Designing a nanobody against a PilZ domain

A surface built largely from β-strands poses a double chemical problem: a binder must cover its hydrophobic side chains while replacing the water that hydrogen-bonds to its polar groups. The target here was a PilZ domain-containing protein from Bacillota, possibly one domain of a longer chain. All structures and binding effects described were computed, and none was measured.

Target sequence: MTEYKQKRHDFRSDSSYLFLFRKLGEGQATEAHEWHRSSTLNLSAGGAAIFAGNEKLAPGDFIEFQLVIPGGPVFGIAQVVRILDSGGPSDAVGISLVSVAPRDRDRIARIVLADGLENRHGKHKKHRTE

Starting nanobody: EVQLVESGGGLVQAGGSLGLSCSASGLDLSEDVNGWYRQAPGKQREFVARIFANGTINYADTVKGRFTISRDNAKNTVYLQMNSLKPEDTAVYYCSSLTVYLRSYWGQGTLVTVSS

Computed backbone of the complex, before any changes:
Amino acid sequence: MTEYKQKRHDFRSDSSYLFLFRKLGEGQATEAHEWHRSSTLNLSAGGAAIFAGNEKLAPGDFIEFQLVIPGGPVFGIAQVVRILDSGGPSDAVGISLVSVAPRDRDRIARIVLADGLENRHGKHKKHRTE
Amino acid sequence: EVQLVESGGGLVQAGGSLGLSCSASGLDLSEDVNGWYRQAPGKQREFVARIFANGTINYADTVKGRFTISRDNAKNTVYLQMNSLKPEDTAVYYCSSLTVYLRSYWGQGTLVTVSS
């Protein structure tokens, strides 16, 4: 129960999804940078928690991303909004999805809702392949 | 075909103001990250300002407080209002768009010259 934190506006899924990202640079095109492989800790239509891996991410940073969900990847841009300091891995961050196509935001919302309904029926969805 | 066309460049006195615009065809700017970059002679292209699909705005420190980016979705156009211009602002200014599919497009540039 996290009633003392400000409630988020979207439902969140605890299922882990493959998440690729790279920092959105300044002063240069970002297309040449390699993608860093990660996964979501949670996901909503407007945001996610992800592992930063070896990347040094700070609040205010922007990242390009690919989120792999059923039906194909979702591309977009996110902003790091917080470092997750739960006493666990120091490399997790919260992000806000600041640029995503409307149809893809709908796809995320439908998957998150479906995951919520399945969790209430005792099913647990883990990292998905294909 | 995607096309970005800048306009509004020219010669202006230091302390003056100039407005740039960038019209797009072949893509919907309202879903993209739209930005302005500039390149002074002998220097690398540098970031100036960008506006994200959700309206979040980001400025380079060197222009913060003097420049304003905005977007008119109905006209599919992004603007850069430049106030309190300095000779150091002299550059070719480029409009850019980073699509939701992470493709970058660039305009041809418009020259801004700030004289003392």
């Amino acid at each position: 129960m996290t009633e003392y934190k400000q409630k988020r506006h979207d439902f969140r899924s605890d299922s882990s999804y493959l998440f690729l990202f790279r920092k959105l640079g300044e002063g240069q095109a970002t297309e040449a940078h390699e993608w860093h492989r990660s996964s979501t800790l949670n996901l909503s239509a407007g945001g996610a928690a992800i592992f930063a891996g070896n990347e040094k991410l700070a609040p205010g940073d922007f990242i390009e991303f690919q989120l792999v969900i059923p039906g194909g990847p979702v591309f977009g841009i996110a902003q790091v909004v917080r470092i997750l300091d739960s006493g666990g891995p120091s490399d997790a961050v919260g992000i806000s999805l600041v640029s995503v196509a409307p149809r893809d935001r709908d796809r995320i919302a439908r998957i998150v809702l479906a995951d919520g309904l399945e969790n209430r029926h005792g099913k647990h969805k883990k990292h998905r392949t294909e | 075909e995607v096309q970005l066309v800048e306009s509004g460049g020219g010669l202006v006195q230091a302390g003056g103001s100039l407005g740039l615009s960038c019209s797009a065809s072949g893509l919907d700017l309202s879903e993209d990250v739209n930005g302005w970059y500039r390149q002074a002679p002998g220097k690398q292209r540098e970031f100036v300002a960008r506006i994200f699909a959700n309206g979040t705005i980001n400025y380079a420190d060197t222009v913060k407080g003097r420049f304003t980016i905005s977007r008119d979705n109905a006209k599919n156009t992004v603007y850069l209002q430049m106030n309190s211009l300095k000779p150091e602002d002299t550059a070719v200014y480029y409009c850019s768009s980073l699509t939701v599919y992470l493709r970058s497009y660039w305009g041809q540039g418009t020259l801004v010259t700030v004289s003392s």

Residues are numbered sequentially along each chain, not by an antibody scheme, and belong to the nanobody unless assigned to the target. Each step altered the best design so far, called the reference.

Step 1. Ala53Phe enlarged a CDR2 residue that had no assignable contacts, because the starting design lacked a reliable binding pose. The variant was predicted to bind more loosely than the reference. It too had no reliable pose, leaving the cause unclear.

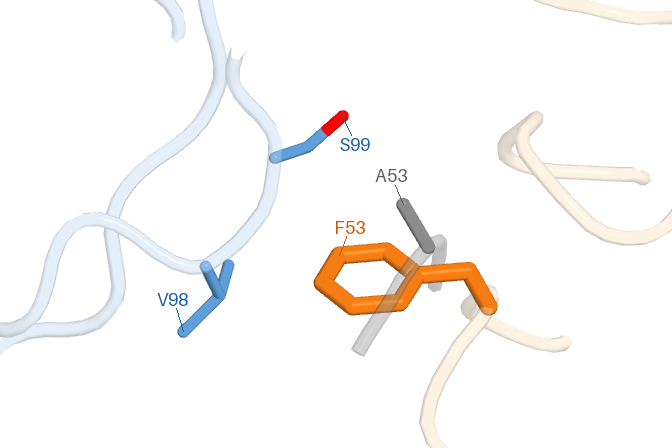
Ala53Phe near target Val98 and Ser99, with the old side chain gray, the new one orange and target residues blue. In every panel, a dashed line is a polar contact in that particular model; some don't hold up in repeat predictions, and the text doesn't count them.

Step 2. Leu102Gly removed a CDR3 side chain whose contacts were likewise unknown. With this change, the modelled association improved greatly, and the variant became the reference. A defined pose emerged, in which Gly102 only grazed target Glu64. The leucine may have obstructed docking, or glycine may have let the loop bend more favorably.

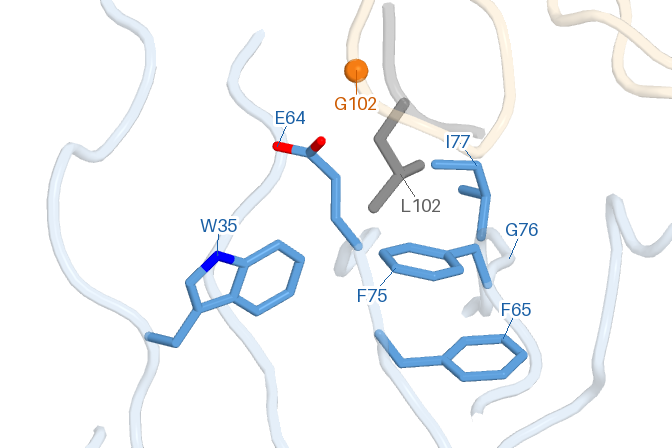
Leu102Gly with target Glu64, Phe75, Gly76 and Ile77.

Step 3. Tyr101Asp replaced a CDR3 ring that lay against target Phe75. Versus the reference, the variant was predicted to be a far weaker binder. No convincing pose remained, plausibly because a small, charged carboxylate covers an aromatic surface poorly.

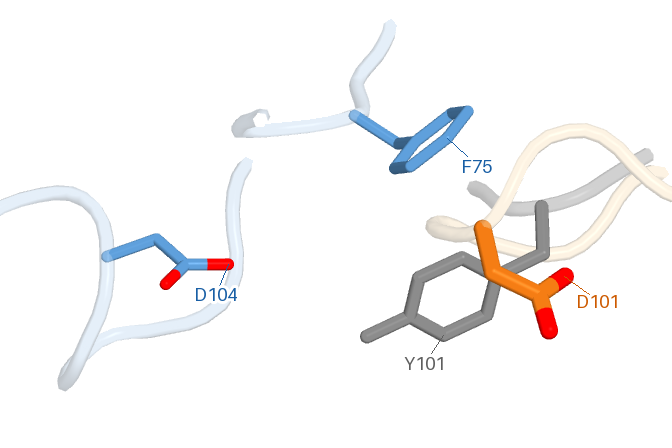
Tyr101Asp with target Phe75 and Asp104.

Step 4. Phe52Val+Asn54Trp altered two CDR2 residues. Phe52 had packed against target Leu24, Phe62, Ile77 and Val98, while Asn54 touched that valine and shared a backbone hydrogen bond with it. Predicted binding was much looser, and the pose became uncertain. Valine may have underfilled the hydrophobic patch, or tryptophan crowded the backbone pairing.

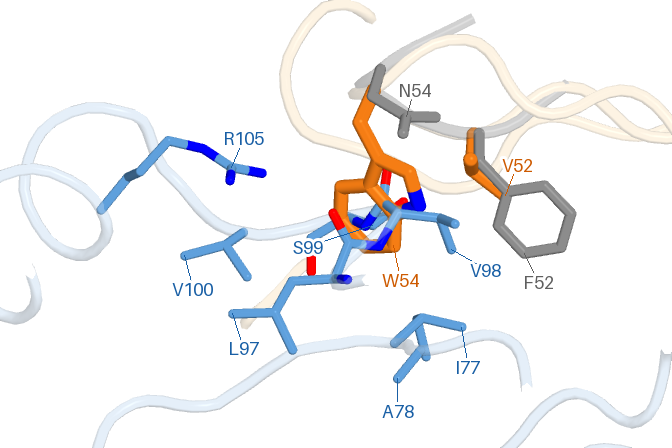
Phe52Val+Asn54Trp overlaid on the earlier pose, with target Ile77, Val98 and Ser99.

Step 5. Phe52Asn+Tyr101Thr exchanged the rings on that patch and on target Phe75 for small polar groups. The computed association deteriorated sharply, with no dependable pose. Lost hydrophobic contact was the likely reason, though the cost could not be divided between the changes.

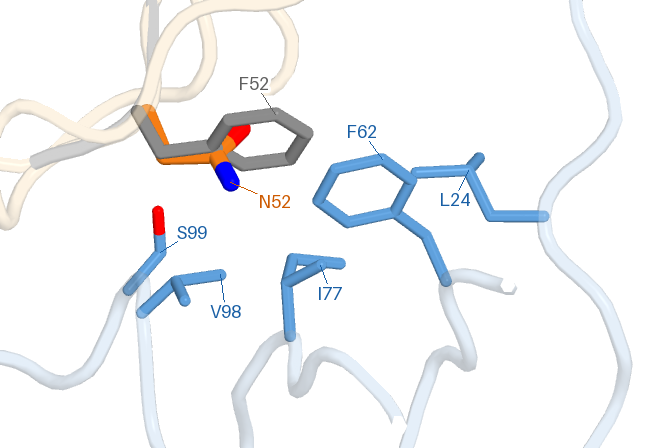
Phe52Asn overlaid on the earlier pose, with target Leu24, Phe62, Ile77 and Val98.

Step 6. Ser104Asn changed a CDR3 residue that merely brushed target Gln28. The variant was predicted to be much the weaker binder and had no settled pose. So faint a contact did not explain the result.

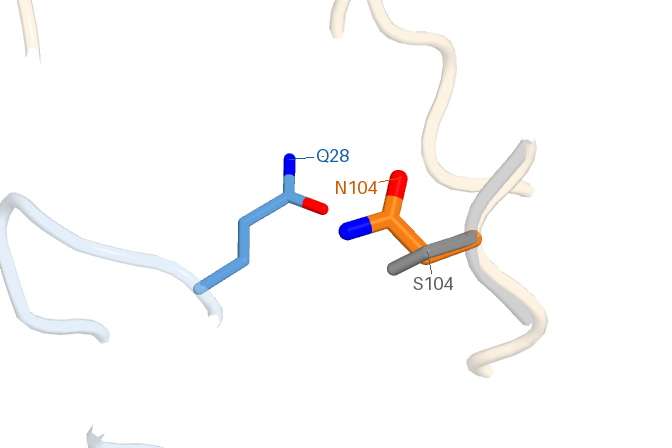
Ser104Asn overlaid on the earlier pose, with target Gln28.

Step 7. Arg50Val shortened a CDR2 side chain that rested on target Leu24 and hydrogen-bonded to the backbone of target Gly25. Binding was expected to be far looser, and docking became unreliable. Valine presumably lacked both the reach and the donor groups to hold this target loop.

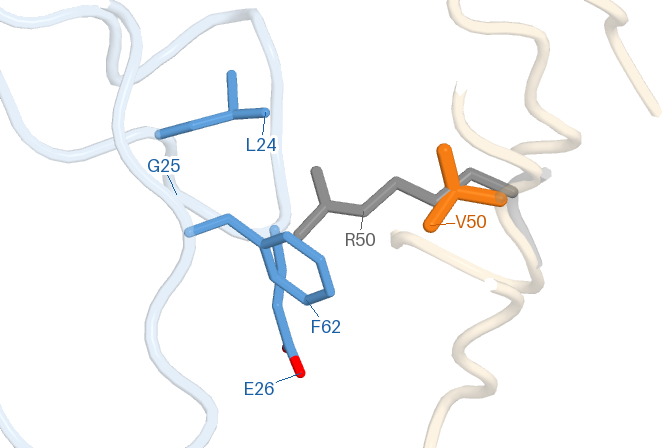
Arg50Val overlaid on the earlier pose, with target Leu24, Gly25 and Glu26.

Step 8. Leu98His changed a CDR3 residue packed against target Leu24. The modelled association deteriorated. Histidine kept that contact, but the pose shifted: Arg50 lost its hydrogen bond, and framework residues Tyr37 and Phe47 lost packing on target Gln28 and Glu26, respectively. New contacts elsewhere, including Arg50 against target Phe62, apparently did not compensate.

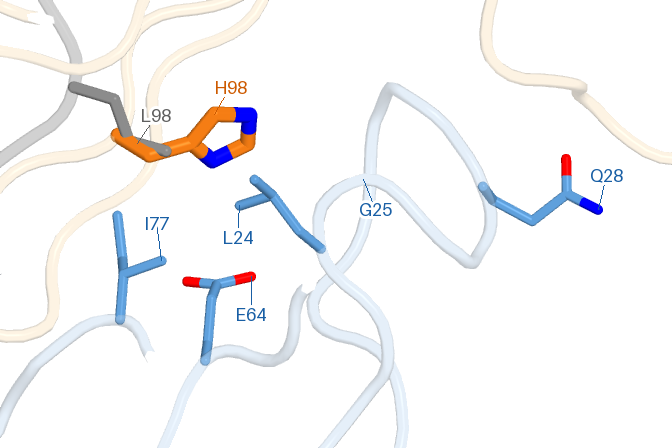
Leu98His with target Leu24, Gln28 and Glu64.

Step 9. Phe52Arg put a charged group in place of the ring on the target's hydrophobic patch. Versus the reference, this was a far weaker binder by prediction, without a credible pose. Burying a charge among nonpolar side chains was probably too costly.

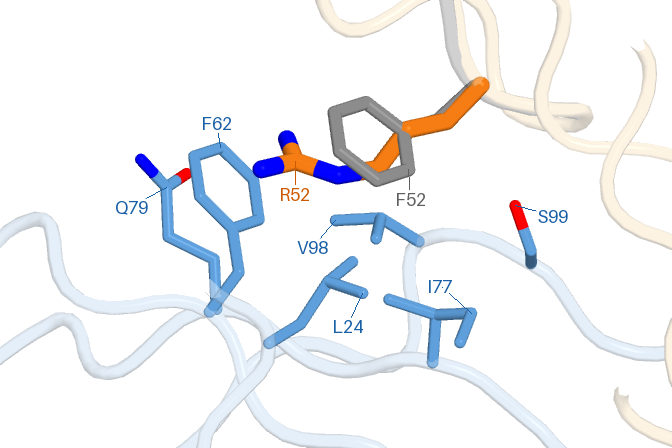
Phe52Arg overlaid on the earlier pose, with target Leu24, Phe62, Ile77 and Val98.

Step 10. Glu31Tyr+Ala53Gly altered CDR1 and CDR2 together. Glu31 had scarcely reached target Pro102, whereas Ala53 packed on target Ser99 and hydrogen-bonded through its backbone to target Val98 and Ser99. Predicted binding was far tighter, and both changes entered the reference. Tyr31 lay across target Val100, Ala101 and Pro102, and its backbone bonded to target Ser99. Gly53 kept both of alanine's hydrogen bonds. The ring's added coverage may have helped, perhaps with glycine making room, but neither change was tested alone.

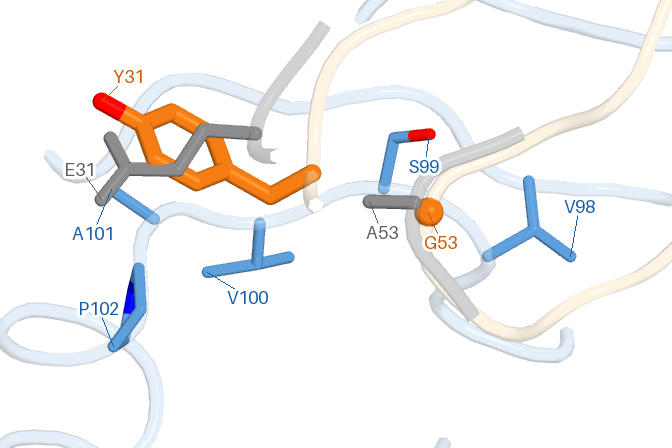
Glu31Tyr+Ala53Gly with target Val98 through Pro102.

Step 11. Leu98Arg again replaced the leucine on target Leu24. The computed association improved, and the variant became the reference. Arginine retained that packing, added packing and a hydrogen bond to the backbone at target Gln28, and formed a salt bridge with target Glu64. Its long stem apparently stood in for leucine while its charged tip reached partners that histidine had not.

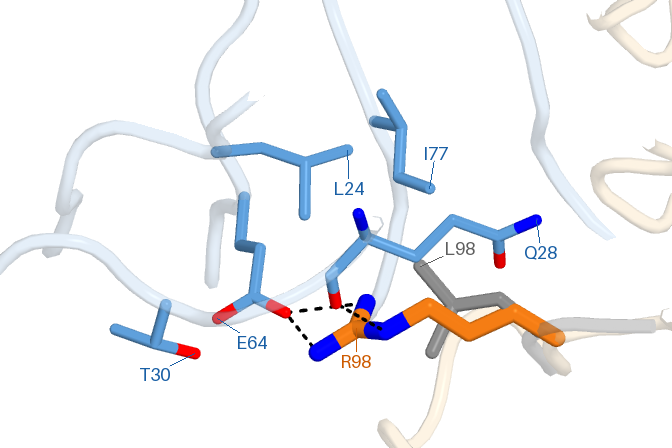
Leu98Arg with target Leu24, Gln28 and Glu64.

Step 12. Gly35Gln added a side chain where CDR1 lightly touched target Gln28. The variant was predicted to be a much weaker binder. Glutamine found no stable target partner, while Tyr31, Tyr37 and Arg98 each lost a contact, Tyr37 its hydrogen bond to the backbone of target Glu26. The extra bulk may have disturbed neighboring side chains.

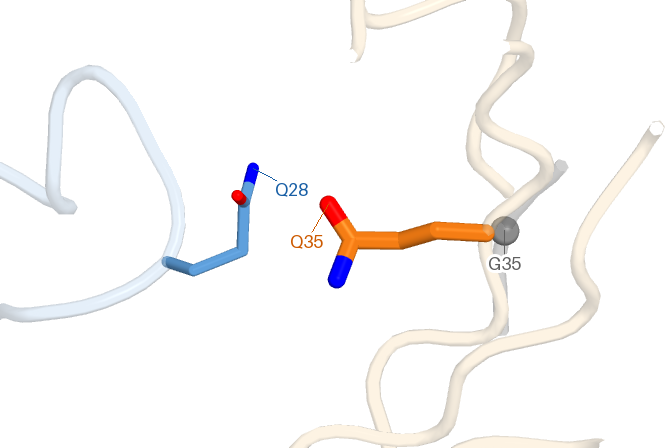
Gly35Gln with target Gln28.

Step 13. Gly53Ala+Val100Ile enlarged the glycine bonded to target Val98 and Ser99, and the CDR3 valine packed on target Phe75, Gly76 and Ser99. Modelled binding was far looser. Isoleucine kept the same partners, but Ala53, while packing on target Ser99, lost the bond to target Val98. Tyr31 lost its hydrogen bond and much of its packing. Crowding around target Ser99, from either change or both, was a possible cause.

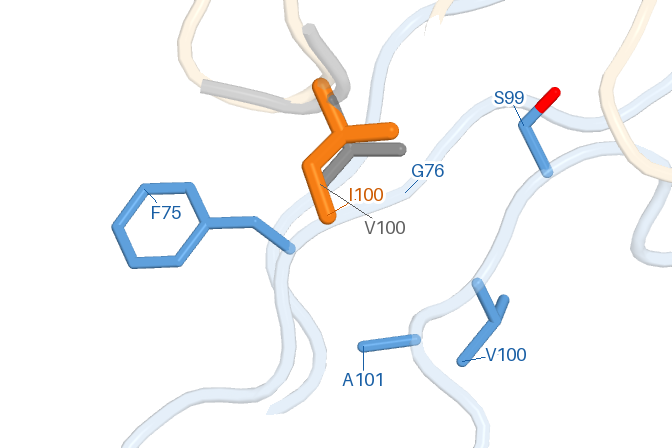
Val100Ile with target Phe75, Gly76 and Ser99.

Step 14. Gly53Gln replaced the same backbone-bonded glycine. The predicted association held about level, and the reference was retained. Glutamine preserved both backbone bonds, packed on target Ser99 and hydrogen-bonded to target Arg105. These gains seemed to offset the same Tyr31 losses seen in step 13, so a side chain at position 53 was not necessarily harmful.

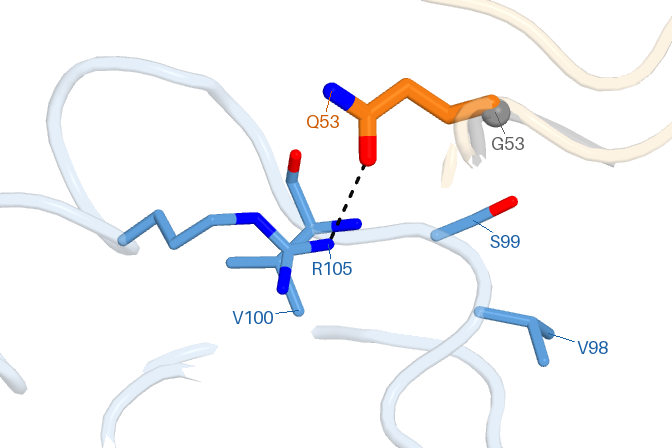
Gly53Gln with target Val98, Ser99 and Arg105.

Step 15. Phe52Lys replaced the ring, which now contacted target Phe62, Ile77 and Val98. The variant was expected to be a far weaker binder, and its pose was unresolved. Like arginine, lysine probably matched this nonpolar surface poorly.

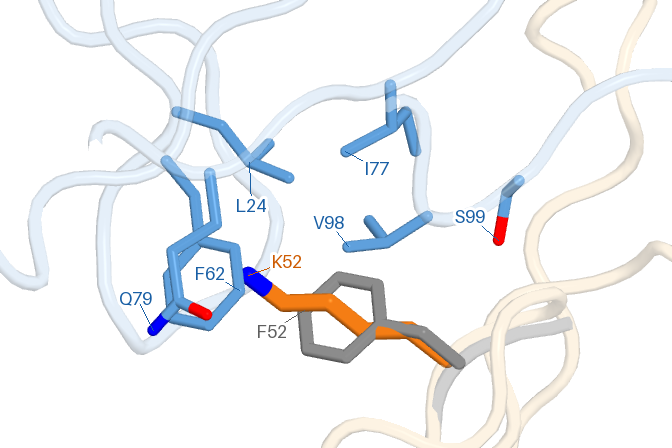
Phe52Lys overlaid on the earlier pose, with target Phe62, Ile77 and Val98.

Step 16. Phe52Tyr+Arg98Leu added a hydroxyl to that ring and removed the arginine bridging to target Glu64. Predicted binding was much looser, with no trustworthy pose. Leucine had supported docking earlier, so suspicion fell on the hydroxyl, although its effect was not isolated.

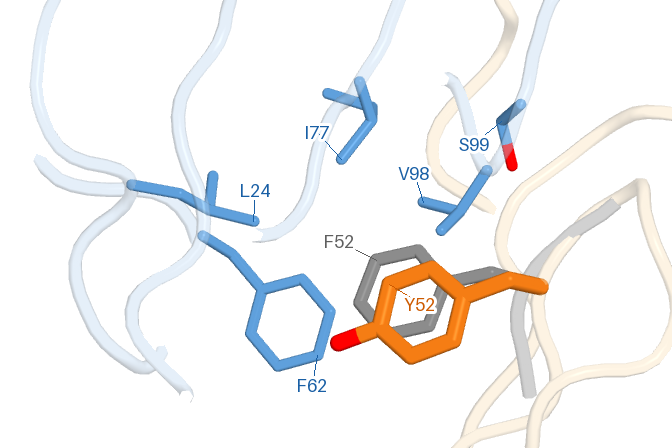
Phe52Tyr with target Leu24, Phe62, Ile77 and Val98.

Step 17. Tyr31Phe+Phe52Tyr removed a hydroxyl from the ring covering target Val100 to Pro102 and added one to the ring on the hydrophobic patch. The modelled association deteriorated greatly, and the pose was again uncertain. Sharing Phe52Tyr with step 16 suggested that the patch disfavored a hydroxyl, but Tyr31Phe could also have contributed.

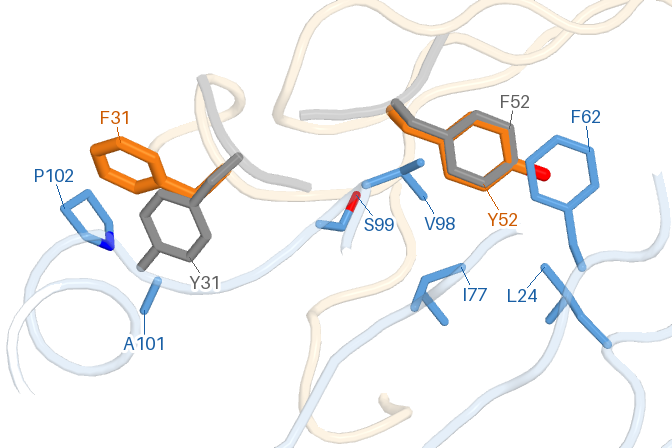
Tyr31Phe+Phe52Tyr with target Phe62, Ile77, Val98, Ala101 and Pro102.

The best design came from step 11 and carried Glu31Tyr+Ala53Gly+Leu98Arg+Leu102Gly. It had a well-defined computed interface and was predicted to bind far more strongly than the starting nanobody.

Final nanobody: EVQLVESGGGLVQAGGSLGLSCSASGLDLSYDVNGWYRQAPGKQREFVARIFGNGTINYADTVKGRFTISRDNAKNTVYLQMNSLKPEDTAVYYCSSRTVYGRSYWGQGTLVTVSS

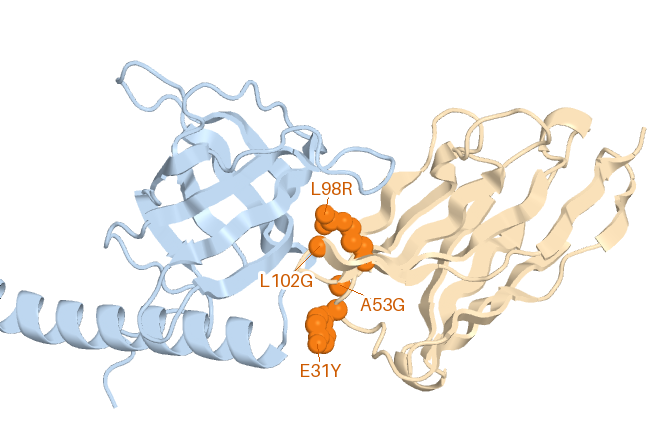
The final complex, with the target pale blue, the nanobody pale orange and the side chains that differ from the start as orange spheres.

For this target, the predictions favored hydrophobic coverage bordered by hydrogen bonds. Phe52 covered target Phe62, Ile77 and Val98, Tyr101 and Val100 covered target Phe75, and Tyr31 spanned target Val100 to Pro102. The backbone at positions 53 and 54 paired with target Val98, with glycine or glutamine serving at 53. Long, positively charged side chains suited positions 50 and 98, where arginines bonded to the target's Gly25 to Gln28 loop alongside Tyr37, and Arg98 also paired with target Glu64. Glycine was preferred at 35 and 102, and serine at 104. The predictions argued against charge at 52, aspartate at 101, histidine at 98 and, less certainly, a hydroxyl on ring 52 or extra bulk at 100.